Side-chain substitutions in a minibinder against the ribonuclease VapC

A surface that mixes charged and nonpolar groups poses a problem of balance, since a binder must cover exposed hydrocarbon without stripping water from charges it cannot pair. The site considered here, on the ribonuclease VapC from Hyphomicrobiales, is of this kind: aspartates, glutamates and an arginine lie among aliphatic side chains from strands, loops and a helix.

The target sequence is: MVIDTSAVVAILRSEPEAPRLERALVSDPIRLIPATCVLEARMVLVSRRGEHALAEIDLWLRKIEADIIPVDSELVDLATQGWLTYGKGHHPAPMNFADCLSYALAKRADEPLLFVGKDFSQTDIEAA

The starting design, a helical minibinder of 64 residues, is: MEREIDAYERAIEEEVPQGSPEVFEGIKKRARDLYLRADSAGKRRLRRLWKRFLRLRAEVLARR

Folding the sequences together gives this model.
């Protein structure tokens, strides 16, 4: 599966969706996360909980053995295609910048996406 | 791709039993790189090999 920022935040904040997301993670040993989603999750959690959240995120990523995927030109091309189809000005429920990279990695890897909310629900990506 | 997955399988069998943390990370990175390029049949095989790697690594770490 590919892990979106929304899933990381929901788990580490113990949101109501956290038990479902954790069960999905246990069921699949393949756990990919875009490097941009790691940064976005850090920014969200530090803003809410202070800088000690950085160590907590890093420990959690190591515990689940997530593979942090760098942004390369292939991922950018796929993210551009996703934005042209589902992005702001192209779709009623538009993907933002980081969403486009989560979408792109899920397409590239041919993997379902682990997320919370509606940003991907009307895309062609399977939910994990 | 099939030859690359065969080489990955041999690496698991040959390197993991005496492996260091650095060897385990190398095996993980190779699996990821192959997985992103594999077709459906290759992905199924790589998922099986990944589970085998995790089992072997757990056994090695339990002895230390």

Every structure described is a prediction, and every effect reflects a model's assessment of the interface rather than a measurement.

The binder initially meets the target through its second and third helices. Its Lys28, Arg47 and Arg57 form salt bridges with target carboxylates, while Arg32, Tyr35, Leu36, Lys43, Trp50 and Lys51 supply further contacts. Each round modifies the current lead, meaning the best design so far, and is compared with it.

1. R47Y is strongly disfavored by the calculation. In the starting design, Arg47 on the binder's third helix pairs with target Asp28 and Glu111 and rests against Ile30. With tyrosine there, the model cannot place the binder reliably. A neutral ring cannot reproduce those salt bridges, which suggests that this acidic region needs a positive partner. The starting design remains the current lead.

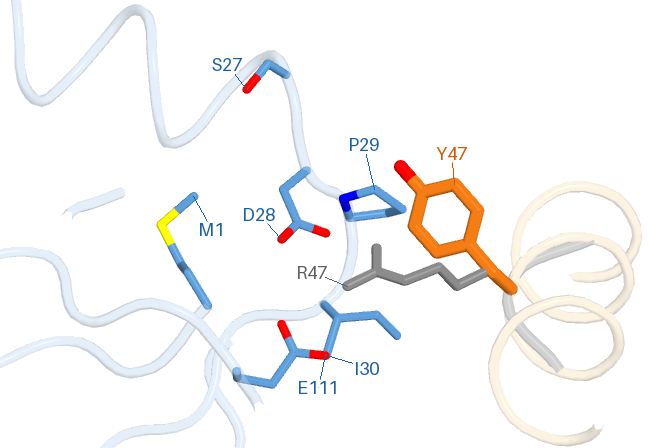
R47Y, with the variant laid onto the earlier pose, shows the old side chain in gray, the new one in orange and target residues including Asp28, Ile30 and Glu111 in blue. In every panel, a dashed line is a polar contact in that particular model; the discussion ignores those that don't recur across predictions.

2. Y35L scores far above the starting design and becomes the current lead. Tyr35, on the second helix, lies against target Ile30 and Glu111 and hydrogen bonds to the latter, whereas leucine only grazes target Leu32, Ala109 and Glu111. Binder Leu36 now reaches target Arg108, and binder Lys43 bonds to that residue's backbone, although binder Trp50 loses its packing against target Pro29. The smaller side chain may let its neighbors settle more favorably.

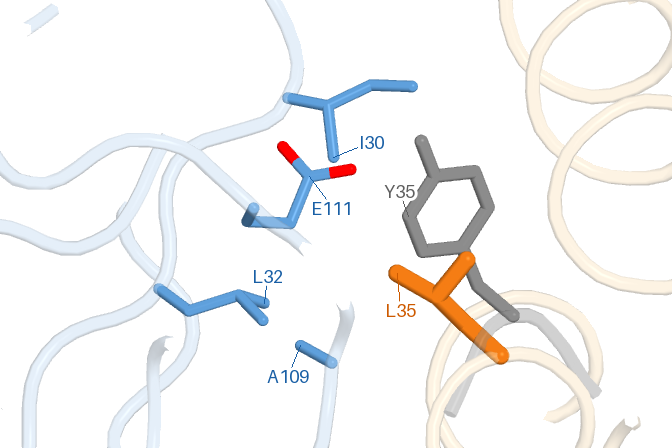
Y35L is shown with target Ile30, Leu32, Ala109 and Glu111.

3. With W50Y, the design ranks lower, so tryptophan is retained. Both rings contact target Ile30 from the third helix, and tyrosine also reaches Pro29. Some contacts appear elsewhere, but binder Arg32 loses the salt bridge to target Asp67 that it has in the current lead, and binder Leu36 parts from target Ile69 and Arg108. These indirect losses may outweigh the gains.

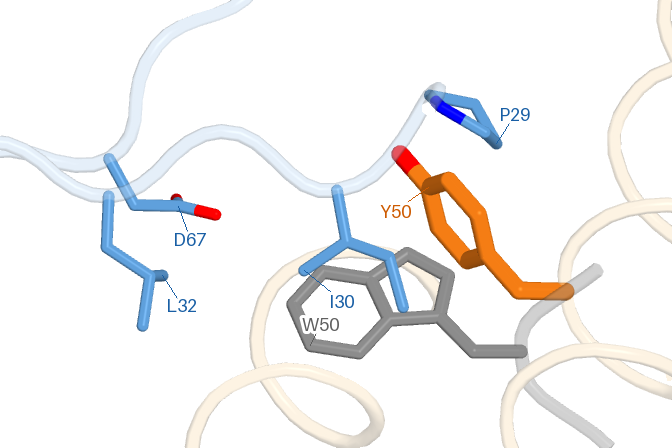
W50Y is shown beside target Pro29, Ile30, Leu32 and Asp67.

4. Together, R32L, L35E and K43I make the design much less likely to bind, by the model, and none is kept. No dependable arrangement of the complex emerges. The substitutions remove the arginine that pairs with target Asp67 and the lysine that bonds to the backbone of target Arg108, and they introduce a carboxylate near target Glu111. A less positive face plausibly suits this acidic site poorly, but the individual effects cannot be separated.

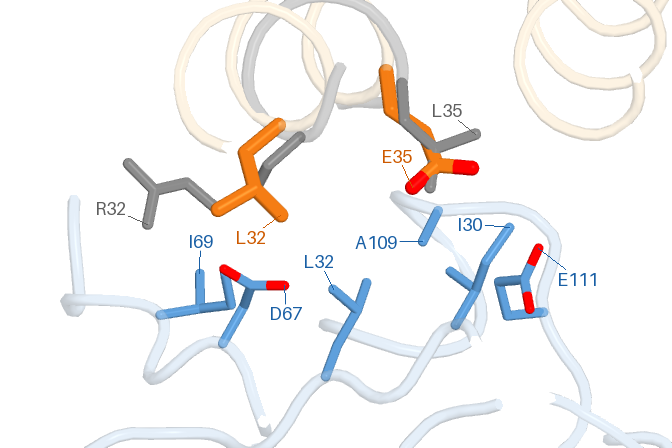
R32L and L35E are superimposed on the earlier pose, near target Ile30, Leu32, Asp67, Ile69, Ala109 and Glu111.

5. L36E is predicted to be highly deleterious. In the current lead, Leu36 on the second helix sits against target Ile69, Arg108 and Ala109; the glutamate variant has no well-defined binding position. The likely difficulty is the cost of removing water from a carboxylate to fit it against largely nonpolar surface. Leucine stays.

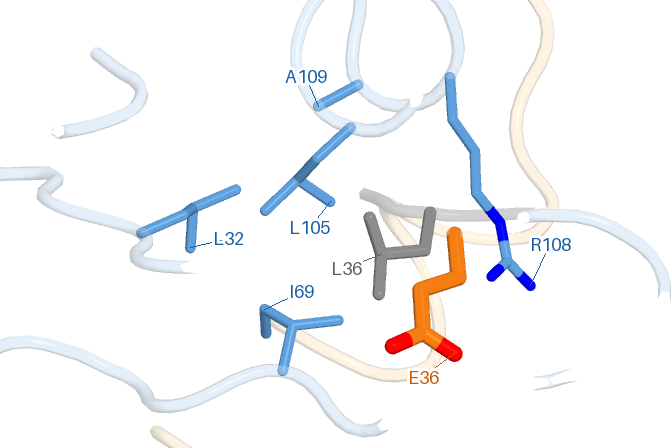
L36E is laid onto the earlier pose among target Leu32, Ile69, Leu105, Arg108 and Ala109.

6. The combination of K28R, S40A and R47K scores about level with the current lead and is not adopted. Like lysine, binder Arg28 engages target Asp67 and the backbone of Glu65, while Ala40 gives up only a marginal contact with target Asp110. Binder Lys47 lacks the bridge to target Asp28 but keeps the one to Glu111 and bonds to the backbones of Ala109 and Asp110. Set beside R47Y, this suggests that positive charge matters more at position 47 than the particular group carrying it.

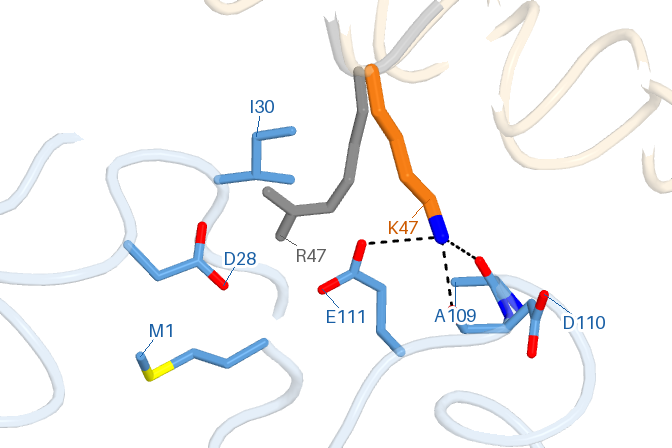
R47K is shown with target residues including Asp28, Ile30, Ala109, Asp110 and Glu111.

7. R32Y ranks far lower and is set aside. Arg32 extends from the second helix across target Asp67 and Ile69, forming a salt bridge with the aspartate, whereas the tyrosine variant cannot be positioned with confidence. The substitution both removes a charge and replaces a flexible chain with a bulky, rigid ring. Poor accommodation of that ring against the target strand is one possible cause.

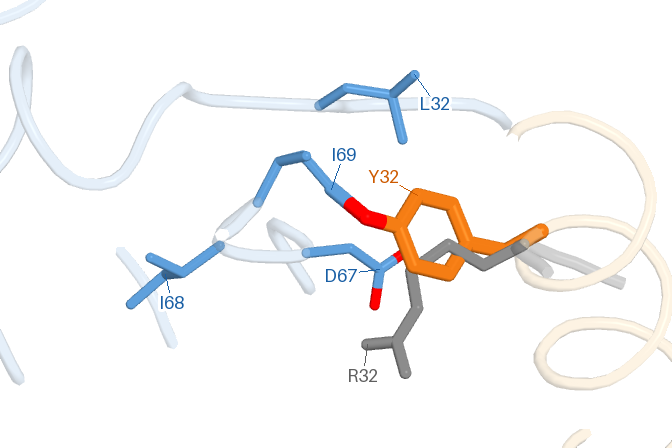
R32Y appears alongside target Leu32, Asp67, Ile68 and Ile69.

8. The calculation disfavors R57K, and arginine is retained. Either side chain forms a salt bridge from the third helix to target Glu65, and the only other change is added packing of binder Lys28 against target Asp67. The contacts therefore do not explain the decline. Arginine's longer reach and broader hydrogen-bonding group may give a better pairing with the glutamate.

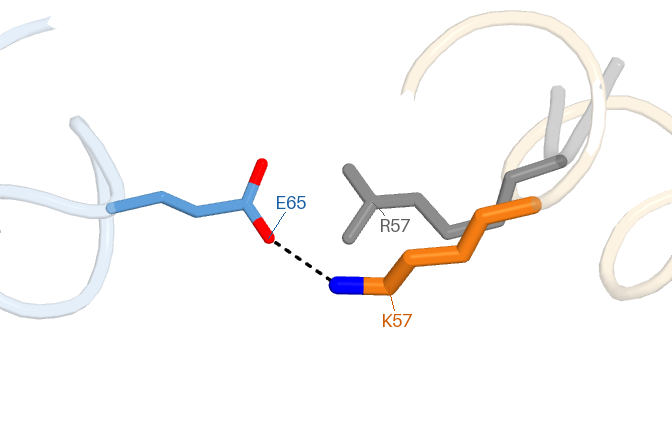
R57K is shown with target Glu65.

9. L36K scores far below the current lead, which is unchanged. Lysine exchanges the leucine's contacts with target Ile69, Arg108 and Ala109 for a salt bridge with Asp67, and the binder shifts. Binder Lys28 switches its salt bridge from target Asp67 to Glu65, and binder Glu25 comes close to that same negative charge. The new ion pairs appear to be poor compensation for the lost nonpolar packing.

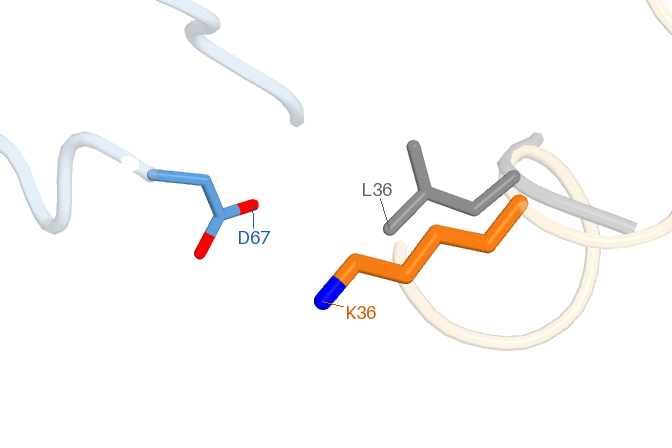
L36K is shown with target Asp67, with the old binder laid onto the new pose.

10. K51M is predicted to be neutral. Lys51, on the third helix, leans on target Pro29, and methionine preserves that contact while extending to Ile30. This position seems to use the hydrocarbon portion of its side chain, with little dependence on charge. The added contact brings no evident advantage, and lysine remains.

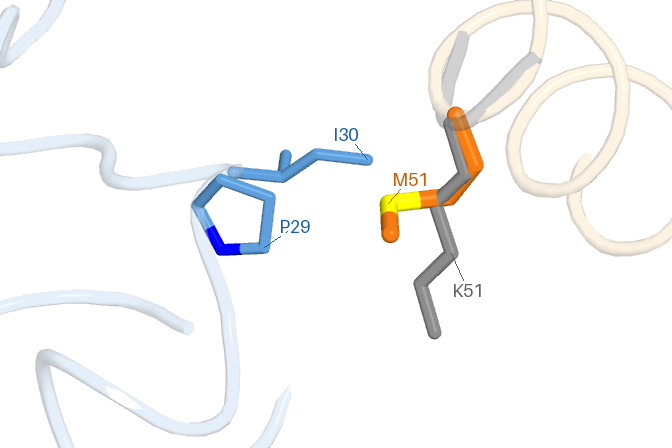
K51M is shown next to target Pro29 and Ile30.

11. R32A makes the design more likely to bind, by the model, and is carried forward. Alanine still touches target Asp67 but gives up the arginine's salt bridge and its contact with Ile69. Meanwhile, binder Lys28 gains packing against target Glu65, and binder Trp50 against Asp67. Because Lys28 already pairs with that aspartate, a second cation may be dispensable. The contrast with R32Y points to a preference for a small side chain here.

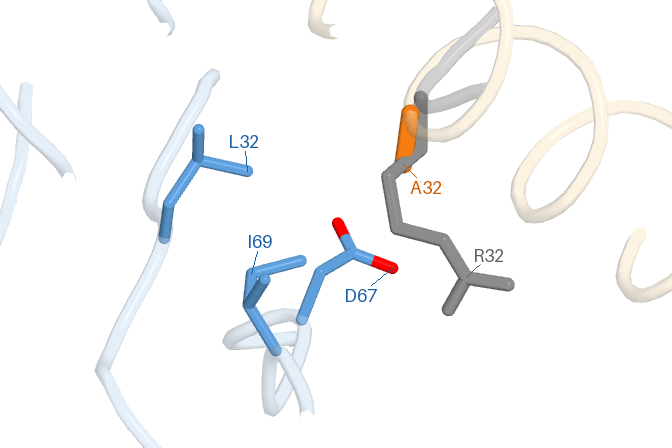
R32A is shown with target Leu32, Asp67 and Ile69.

12. A31F, A32V and W50Y jointly rank higher, and all three enter the current lead. On the second helix, Phe31 reaches target Ile30 where alanine has no consistent contact, and Val32 touches target Leu32 as well as Asp67. Binder Tyr50 keeps the contact with Ile30 but not with Asp67. Binder Arg47 trades its bridge to target Asp28 for bonds to the backbones of Ala109 and Asp110, and binder Leu36 leaves target Ile69. Since W50Y alone is disfavored in an earlier background, the added nonpolar packing may account for the gain, though no substitution is isolated.

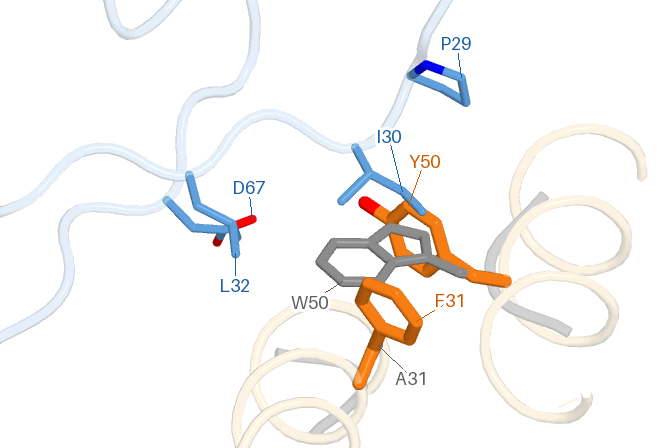
W50Y and A31F are shown with target Pro29, Ile30, Leu32 and Asp67.

13. Introducing K28R, V32A and Y50F leaves the ranking essentially unchanged, and the current lead stands. Binder Arg28 reproduces the lysine's interactions, Ala32 loses target Leu32, and Phe50 covers target Pro29 as well as Ile30. Binder Leu36 gains target Ile69 and Leu105, while binder Lys51 loses Pro29. Neither the tyrosine hydroxyl nor valine's extra bulk appears essential, although opposing effects could cancel.

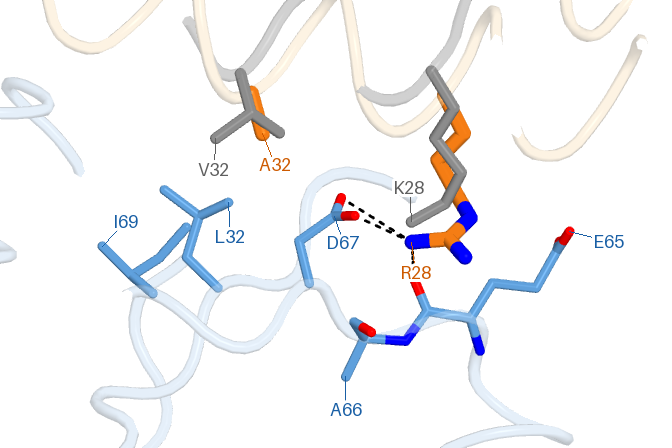
K28R and V32A appear with target Leu32, Glu65, Ala66, Asp67 and Ile69.

14. R57Y is predicted to be deleterious and is not kept. The salt bridge to target Glu65 disappears, tyrosine finds no lasting partner, and binder Lys51 loses contact with target Pro29. The missing ion pair is a reasonable explanation, although the result for R57K suggests that arginine's geometry matters along with its charge.

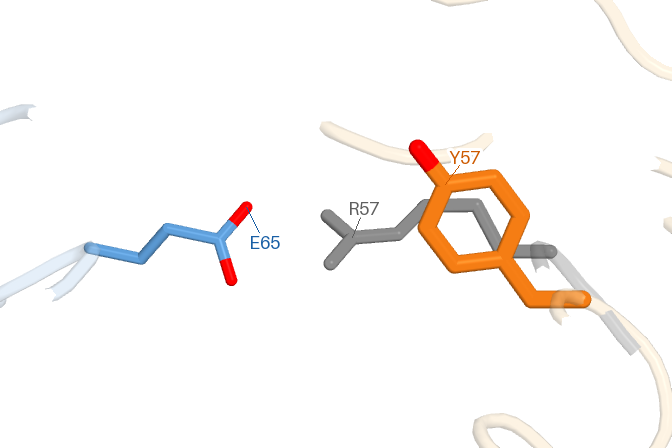
R57Y is shown with target Glu65.

15. L36E, made in the present background, ranks far lower than the current lead. Leucine lies against target Arg108 and Ala109, whereas glutamate forms a salt bridge with Arg108; binder Val32 also loses target Leu32. Even with a complementary charge available, an ion pair seems unable to replace the nonpolar contact, and leucine is retained.

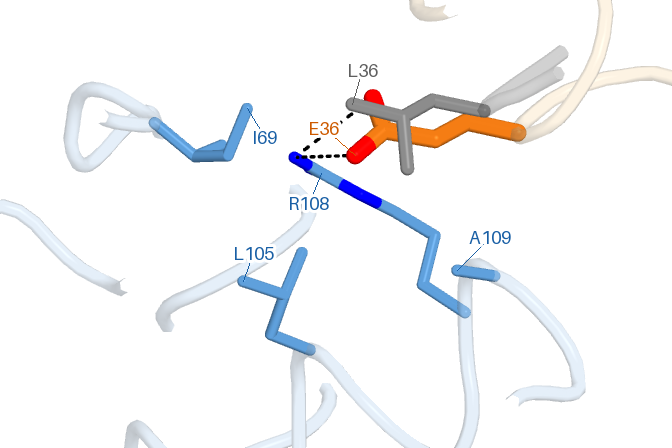
L36E is shown among target Ile69, Leu105, Arg108 and Ala109.

16. The calculation strongly disfavors Y50K, so tyrosine stays. Lysine maintains contact with target Ile30 and adds salt bridges to Asp28 and Glu111. However, binder Arg47 loses its bond to the backbone of target Ala109, and binder Lys28 its packing against target Glu65. A slender chain probably covers Ile30 less well than a ring, and its charge may compete with Arg47 for the same acidic region.

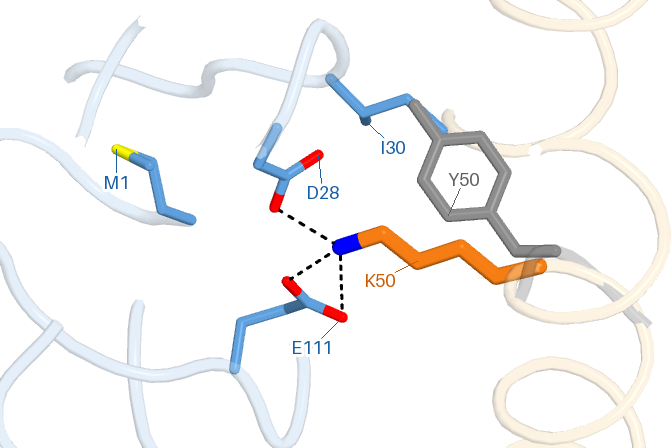
Y50K is shown with target Met1, Asp28, Ile30 and Glu111, with the old binder laid onto the new pose.

17. K28R alone is neither favored nor disfavored by the calculation, and lysine is kept. Arginine preserves the salt bridge to target Asp67 and the packing against Glu65, but lacks the backbone hydrogen bond. Binder Leu36 gains target Ile69 as binder Lys51 loses target Pro29. In agreement with rounds 6 and 13, either cation appears to serve at this second-helix position.

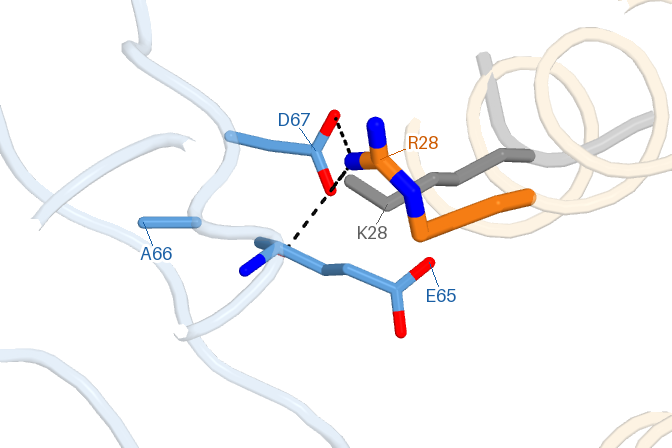
K28R is shown beside target Glu65, Ala66 and Asp67.

18. Applied to the current lead, L36K yields a design far less likely to bind, by the model, and is rejected. Lysine reaches target Asp72 and still lies against Arg108, but it loses Ala109 and brings its positive charge close to the arginine's. Binder Arg47 regains target Asp28, yet it and binder Lys28 and Val32 lose other contacts. With both charges disfavored at position 36, loss of hydrophobic character is the most plausible common cause.

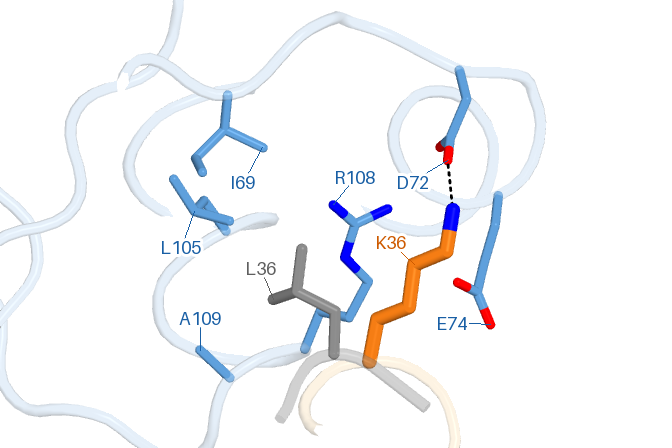
L36K is shown with target residues including Asp72, Arg108 and Ala109.

The best design overall comes from round 12. It differs from the start by A31F, R32V, Y35L and W50Y, scores far above it, and has a confidently predicted interface.

Its sequence is: MEREIDAYERAIEEEVPQGSPEVFEGIKKRFVDLLLRADSAGKRRLRRLYKRFLRLRAEVLARR

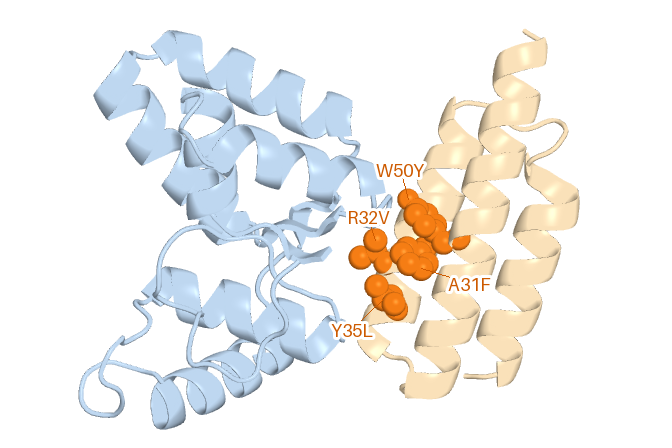
The whole final complex is shown with the target in pale blue, the binder in pale orange and the side chains that differ from the start as orange spheres.

The predictions favor a binder that covers this site's nonpolar surface and meets its carboxylates with suitably placed cations. Binder Leu36 lies against target Arg108 and Ala109, and is much preferred to glutamate or lysine. An aromatic ring is favored at position 50, which shares target Ile30 with binder Phe31. Modest size suits positions 32 and 35, with alanine or valine at the former and leucine rather than tyrosine at the latter. Binder Lys51 and Leu54 cover target Pro29, and position 51 also accepts methionine.

Among the polar contacts, the model favors lysine or arginine at position 28 for target Asp67, a cation at position 47 for target Glu111 and the adjoining backbone, and arginine at position 57 for target Glu65. Binder Lys43 bonds to the backbone of target Arg108, though its contribution is not tested alone. The changes to avoid are a charge at position 36, lysine at position 50, and tyrosine at positions 32, 35, 47 or 57. In these calculations, a new salt bridge does not repay the loss of a well-placed leucine or aromatic ring.